# Nanobody edits against a TIGR03067 domain-containing protein

The starting design is a 116-residue nanobody that meets its target through CDR3, parts of CDR1 and CDR2, and its framework face. The target is a TIGR03067 domain-containing protein from an Acidobacteriota bacterium, possibly a single domain of it. All structures and outcomes here are model predictions, plausible but untested by experiment.

Target sequence: MKRVLLAAVMSVMCGVLSGSAQEDVTGSWAMEITNPLGLTNKVALVLEQDGETVTGMAGDTPLEGSVDGGDIVMAYDVPETQVGPMTLTFEGTVDGSSMEGAVTFGHFASGTWTAAKEE

Starting nanobody: QVQLQESGGGLVQAGGSLRLSCAASGNISSTFDLGWYRQAPGKEREFVAGINSGDSPYADSVKGRFTISRDNAKNTVYLQMNSLKPEDTAVYYCAAFSPIDFILYWGQGTQVTVSS

Predicted starting complex, target first:
Amino acid sequence: MKRVLLAAVMSVMCGVLSGSAQEDVTGSWAMEITNPLGLTNKVALVLEQDGETVTGMAGDTPLEGSVDGGDIVMAYDVPETQVGPMTLTFEGTVDGSSMEGAVTFGHFASGTWTAAKEE
Amino acid sequence: QVQLQESGGGLVQAGGSLRLSCAASGNISSTFDLGWYRQAPGKEREFVAGINSGDSPYADSVKGRFTISRDNAKNTVYLQMNSLKPEDTAVYYCAAFSPIDFILYWGQGTQVTVSS
Repeated sequence: MKRVLLAAVMSVMCGVLSGSAQEDVTGSWAMEITNPLGLTNKVALVLEQDGETVTGMAGDTPLEGSVDGGDIVMAYDVPETQVGPMTLTFEGTVDGSSMEGAVTFGHFASGTWTAAKEE
Repeated sequence: QVQLQESGGGLVQAGGSLRLSCAASGNISSTFDLGWYRQAPGKEREFVAGINSGDSPYADSVKGRFTISRDNAKNTVYLQMNSLKPEDTAVYYCAAFSPIDFILYWGQGTQVTVSS
């Protein structure tokens, strides 16, 4: 009984398939970033995925990241700020043509982000 | 460097009103986003309202009762708080967000106490 239920759950959620249910984030996305004061900016996001590796552009800035199952992490650097170079790090989840998560601005501030895949 | 100085806090009865002000000085411009957070005893600091040239979002708990406004000539942001409730009791912090440096600046805070 319990082994049959675990097998059914495992076959639905299945870890047997190492990497087989991987989300594919390749494409163009309309990203919205919400800062700590609730104000939102739009960013064009163009991604290419090769295995778990993600590369692309956020606006005119190159970014790199990874996807593992439905989890995504991306980052890019802003080379000149008042405190030196700063990294923006995007962590989130992928659900088909949508992504959402948290963004950190170095270690100084945080916000949220969403992205919708464009046709 | 950016400096933020809040004023206008105090003790008020439930149903009353207060107007908070925050004067910003130093290396600040009209392109900075400005706003307010608050922190009740034993709780995390929470968003209240923000403002820039295009939008002024509010936390759901204050929508319709609080109004944020801005005077760019004075680099000052205001929070008009109407219909105050005891649950609005908190230290209110002015905040500024730099669009260039991605740094969030904080004021020293001003106490608002709403009595029943």

Numbering is sequential along each chain and follows no antibody scheme. Binder D33, Y37, F47, N52, P57, F97 and L104 gather around the target's N35–L39 turn. Binder F102 lies against the hydrophobic target residues V78, M86, L88 and F105, while its CDR3 neighbors reach target T81, Q82 and V83. Each trial edits the best design so far, called the parent.

## 1. D101S

Binder D101, in CDR3, rests against target T81 and Q82 and hydrogen-bonds to the Q82 backbone. Replacing it with serine is favored by the calculation, and this design becomes the parent.

S101 only grazes target T61, but its surroundings shift. Binder D33 and P99 both reach target N41, binder F97 leaves target L37, and binder F102 moves from target V78 and M86 toward I33. The benefit probably comes from a reseating of CDR3 more than from any contact the serine makes.

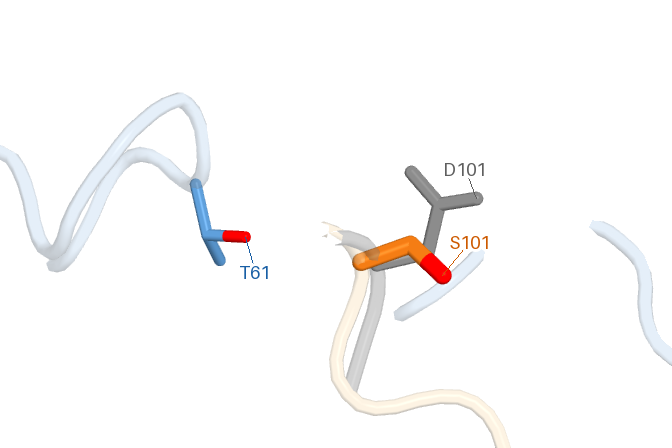
D101S near target T61, with the old binder overlaid on the new pose; in close-ups the old side chain is gray, the new one orange and target residues blue. Throughout, dashed lines are the polar contacts of just the one model drawn; a bond that most other predictions lack is treated as absent in the text.

## 2. F102K

This edit puts lysine at CDR3 position 102, where the parent's phenylalanine sits among target I33, V43, A58, T61 and L88. The calculation strongly disfavors it, so F102 stays.

The lysine lies against target V78, L88 and F105, and binder D33 and P99 lose target N41. The mostly nonpolar pocket likely offers a charged group little compensation for leaving water.

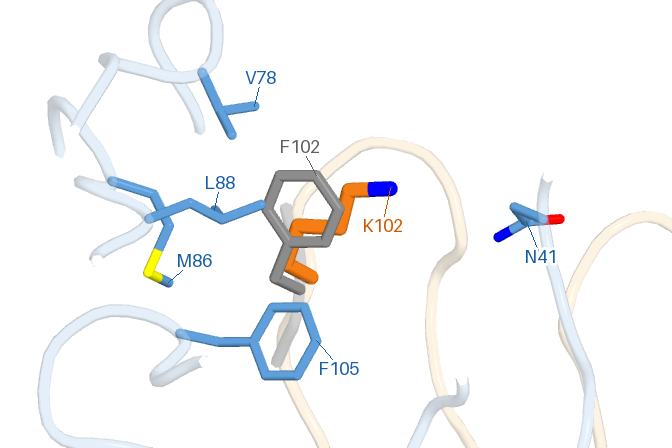
F102K with target N41, V78, M86, L88 and F105, the old binder overlaid on the new pose.

## 3. F97A

Binder F97, at the base of CDR3, touches target N35, P36 and F105. Trimming it to alanine is strongly disfavored and is not kept.

The model cannot place this variant on the target with confidence. The ring may be an anchor, filling space that a methyl group leaves empty.

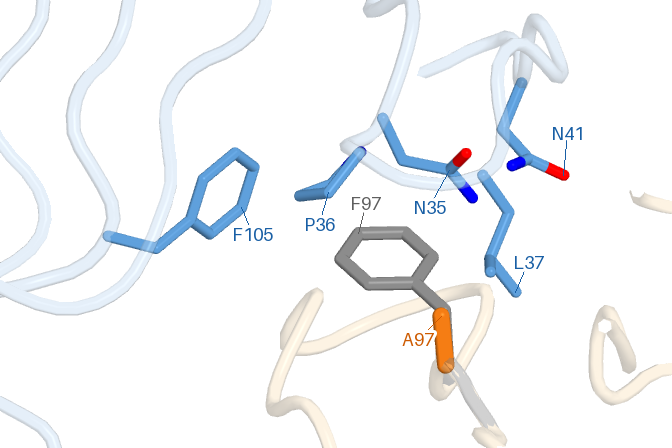
F97A with target N35, P36, L37, N41 and F105.

## 4. D55P

In CDR2, binder D55 just brushes target L39. The calculation is indifferent to proline here, and the parent is unchanged.

P55 is equally peripheral. Neither the lost charge nor the stiffer backbone appears to matter at this edge of the interface.

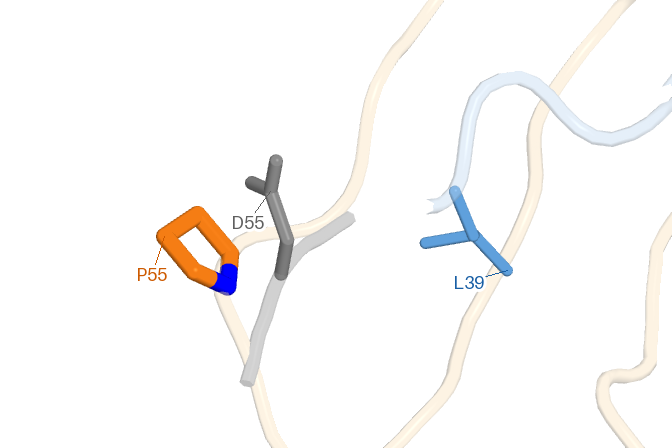
D55P beside target L39.

## 5. F97M

Methionine replaces the binder ring that lies against target N35, P36 and F105. The edit is disfavored by the calculation and dropped.

M97 reaches the same residues, yet binder L104 loses target P36 and binder Y105 loses target Q82. A flexible chain may support the rest of CDR3 less well than a flat, rigid ring.

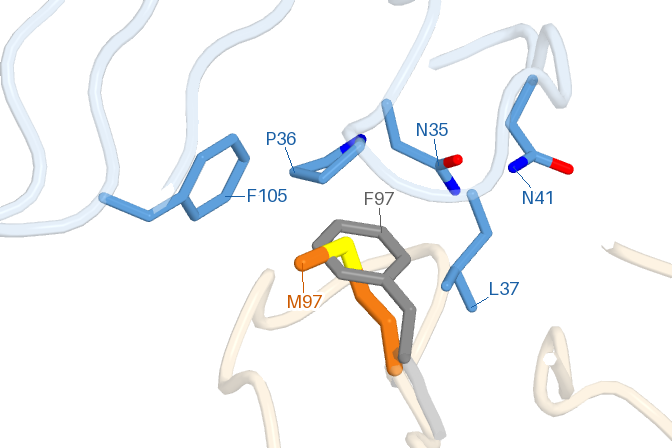
F97M with target N35, P36, L37, N41 and F105.

## 6. S98H

Binder S98, in CDR3, has no consistent contact with the target. Histidine in its place is neither favored nor disfavored, so the serine remains.

H98 also stays clear of the target. Binder I100 gains contact with target D60 and the binder's S101 backbone hydrogen-bonds to target T61, while binder I103 leaves target V78. These shifts may roughly cancel.

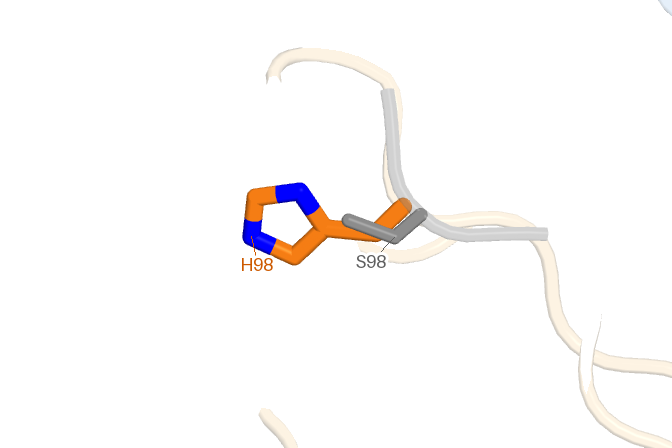
S98H, with no target residue near enough to draw.

## 7. F97Y

This edit adds a hydroxyl to binder F97, the ring touching target N35, P36 and F105. The calculation favors it, and the parent now carries Y97 along with S101.

The tyrosine keeps target N35 and F105, gives up P36 and shows no new hydrogen bond, so the contacts do not explain the gain. One possibility is that a ring with a polar tip suits a site bordered by both an amide and an aromatic side chain.

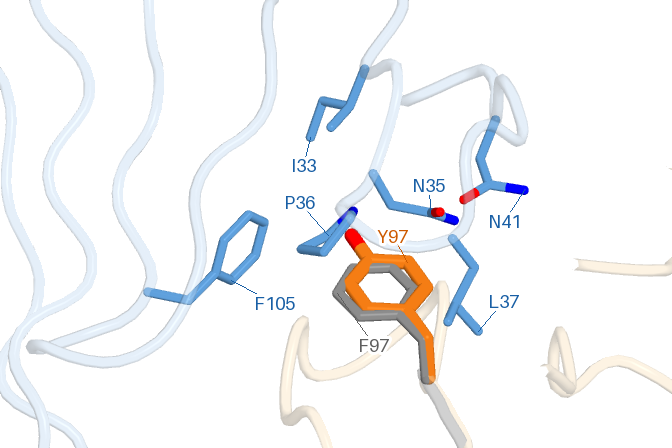
F97Y with target I33, N35, P36, L37, N41 and F105.

## 8. F102L

Leucine takes the place of binder F102 in the pocket of target I33, V43, A58, T61 and L88. It is favored by the calculation and joins Y97 and S101 in the parent.

L102 keeps target I33, V43 and A58 and trades T61 and L88 for F90. Binder I100 forms a backbone-to-backbone hydrogen bond with target D60, and binder R45 meets target F108. Target Q82 now hydrogen-bonds to the backbone of binder L4, releasing binder Y105 and W106. The smaller hydrophobic side chain probably lets CDR3 settle closer to the pocket's rim.

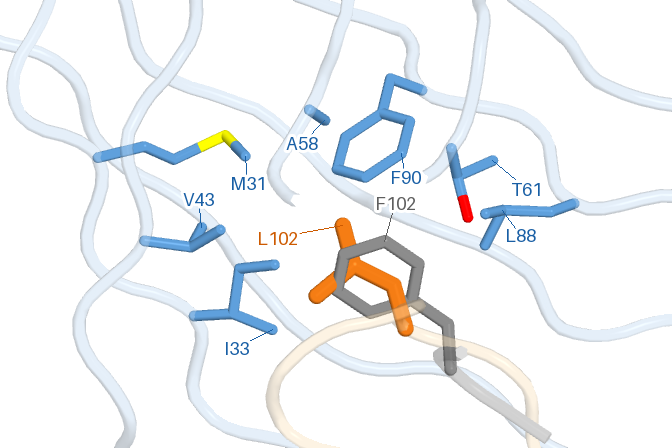
F102L with target M31, I33, V43, A58, T61, L88 and F90.

## 9. I51V

Binder I51, in CDR2, makes only glancing contact with target L39. Shortening it to valine is neutral in the calculation and is not carried forward.

V51 skims the same leucine, suggesting that the missing carbon contributes little to the interface.

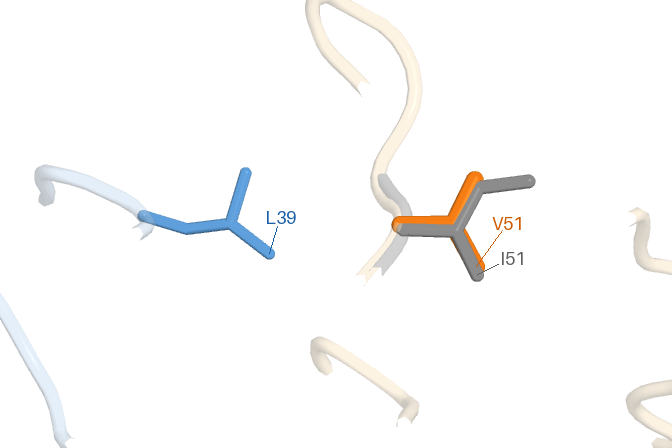
I51V beside target L39.

## 10. L102W

Binder L102, which nestles against target I33, V43, A58 and F90, becomes tryptophan. The calculation strongly disfavors the change, and leucine is retained.

W102 keeps those contacts, adds target T61, L88 and F105, and hydrogen-bonds to T61. However, the binder's I100 backbone bond to target D60 disappears, as do the links from binder L4 to target Q82 and binder R45 to target F108. The bulky ring seems to undo the seating that leucine allows, at a cost its extra contacts do not repay.

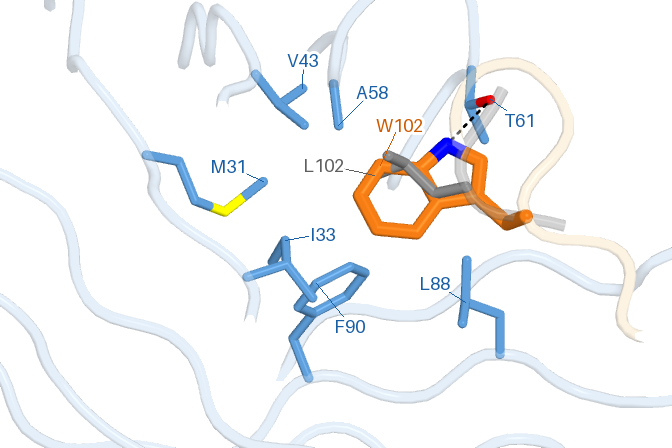
L102W with target M31, I33, V43, A58, T61, L88 and F90.

## 11. Y97I

Isoleucine is tried in place of binder Y97, which lies against target N35 and F105. It is strongly disfavored, and the parent keeps its tyrosine.

I97 touches target N35, P36 and L37 but misses F105. Binder L102 picks up target N41 as binder P99 loses it, and the backbone bonds from binder L4 and I100 to the target vanish. Hydrophobicity alone appears insufficient here, with a short, branched chain unable to span the site as a ring does.

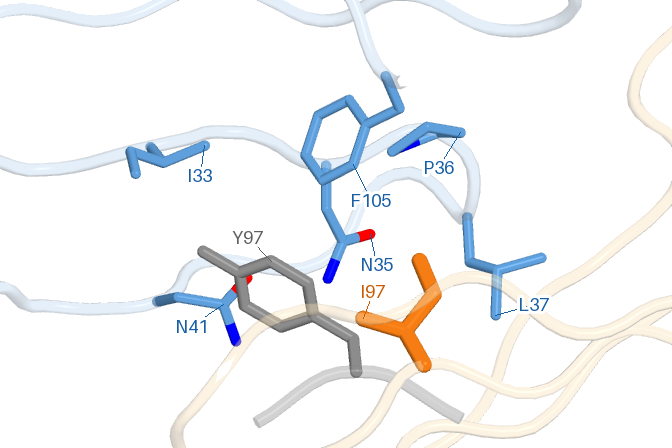
Y97I with target I33, N35, P36, L37, N41 and F105.

## 12. D33G

Binder D33, in CDR1, hydrogen-bonds to target N35 and N41 and leans against L39. Removing its side chain is disfavored by the calculation, so the aspartate stays.

G33 has only faint contact with target L37 and L39. The binder's P99 backbone gains a hydrogen bond to target N41, while binder L102 loses target F90. That new bond likely falls short of replacing a carboxylate that bridges the target's asparagines.

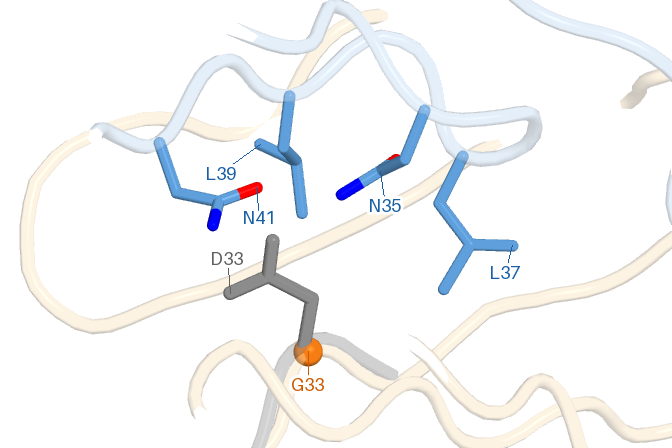
D33G with target N35, L37, L39 and N41.

## 13. Y97R

Arginine replaces binder Y97 between target N35 and F105. The calculation strongly disfavors this edit, which is set aside.

No reliable placement emerges, so there are no new contacts to interpret. A flexible, charged chain is presumably a poor substitute for a ring beside target F105.

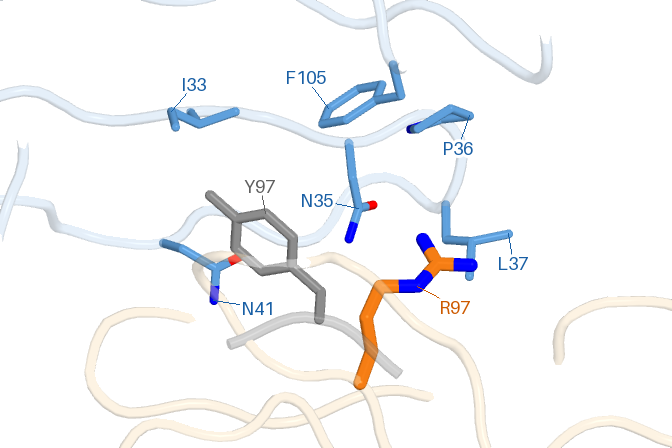
Y97R with target I33, N35, P36, L37, N41 and F105.

## 14. D55L

Binder D55, on the fringe of target L39, becomes leucine. The calculation has no real preference, and the parent stands.

L55 does make firmer contact with target L39. Together with the proline result, this suggests a spot too peripheral for extra hydrophobic surface to count.

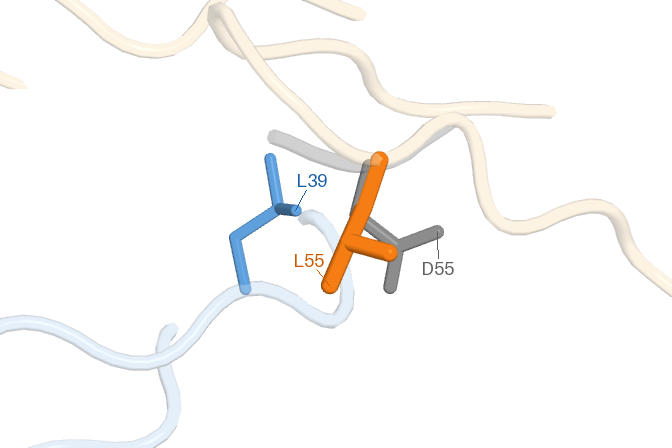
D55L beside target L39.

## 15. D33Y

Tyrosine is substituted for binder D33, the hydrogen-bond partner of target N35 and N41 and a neighbor of L39. This is strongly disfavored by the calculation and goes no further.

The predicted arrangement of the complex becomes uncertain. Like glycine, tyrosine lacks the carboxylate, and it probably also crowds the target's turn.

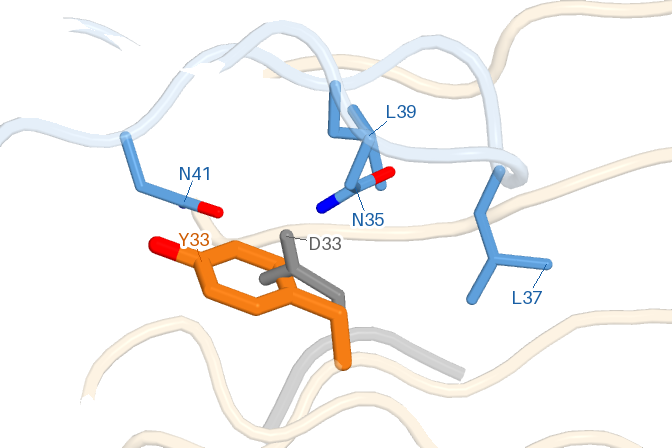
D33Y with target N35, L37, L39 and N41, the variant overlaid on the earlier design's pose.

## 16. I100T

Binder I100, in CDR3, rests against target D60, and their backbones share a hydrogen bond. Threonine is neither favored nor disfavored, leaving the parent as it is.

T100 loses the packing but preserves the bond. The backbone therefore seems to be the useful part of this residue.

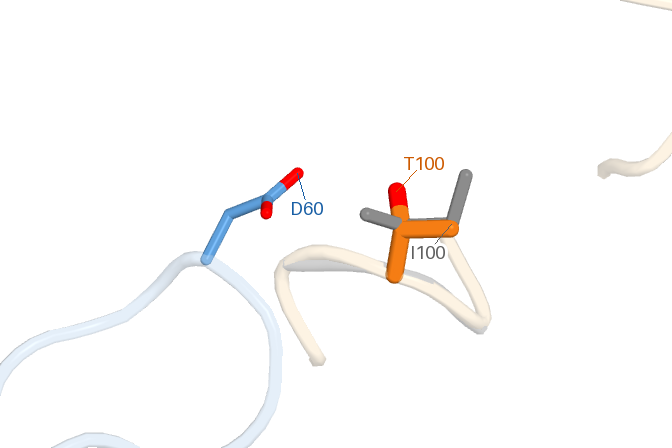
I100T beside target D60.

## 17. N52D

Binder N52, in CDR2, lies against target L39. Changing it to aspartate is neutral in the calculation and is not adopted.

D52 has a similar shape and makes the same contact, so the added charge apparently matters little.

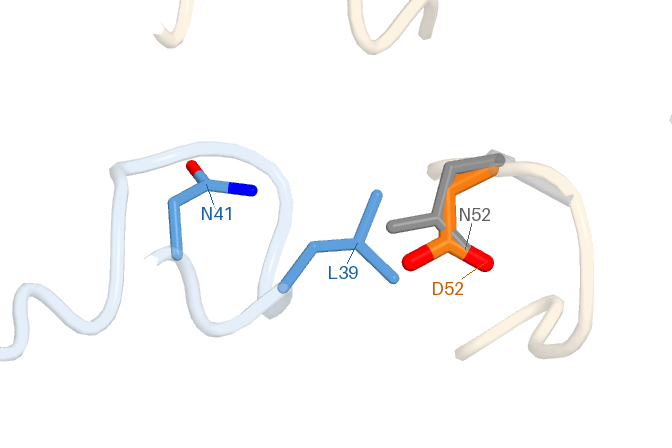
N52D with target L39 and N41.

## The resulting design

The best design is the one from trial 8, carrying F97Y, D101S and F102L. The calculation strongly favors it over the start and predicts its interface with confidence.

Final nanobody: QVQLQESGGGLVQAGGSLRLSCAASGNISSTFDLGWYRQAPGKEREFVAGINSGDSPYADSVKGRFTISRDNAKNTVYLQMNSLKPEDTAVYYCAAYSPISLILYWGQGTQVTVSS

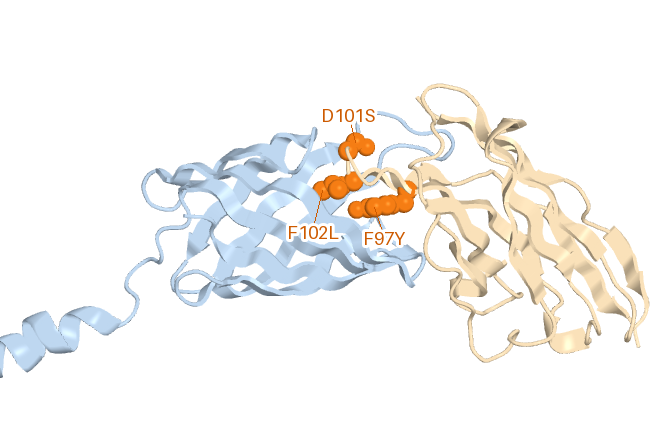
The whole final complex, with the target pale blue, the binder pale orange and side chains that differ from the start as orange spheres.

## What the target wants from a binder

The predictions point to binder positions 33, 97 and 102 as the main side-chain anchors. At 33 they favor aspartate, a compact hydrogen-bond acceptor for target N35 and N41. At 97 they favor an aromatic ring against target N35 and F105, with tyrosine ahead of phenylalanine. At 102 they favor a medium-sized hydrophobic side chain, leucine among those tried, for the pocket of target I33, V43, A58 and F90.

Around these anchors, the favored design has serine rather than aspartate at binder 101 and a backbone hydrogen bond from binder 100 to target D60. Binder Y37, F47, P57 and L104 also cover the target's P36–L39 loop, though no trial tests them. The edits tried at binder 51, 52, 55, 98 and 100 make little difference.

The predictions argue against removing the side chain at binder 33 or putting a bulky ring there, against the non-aromatic residues tried at 97, and against lysine or tryptophan at 102. They favor a well-seated CDR3 over a side chain that simply touches more of the target.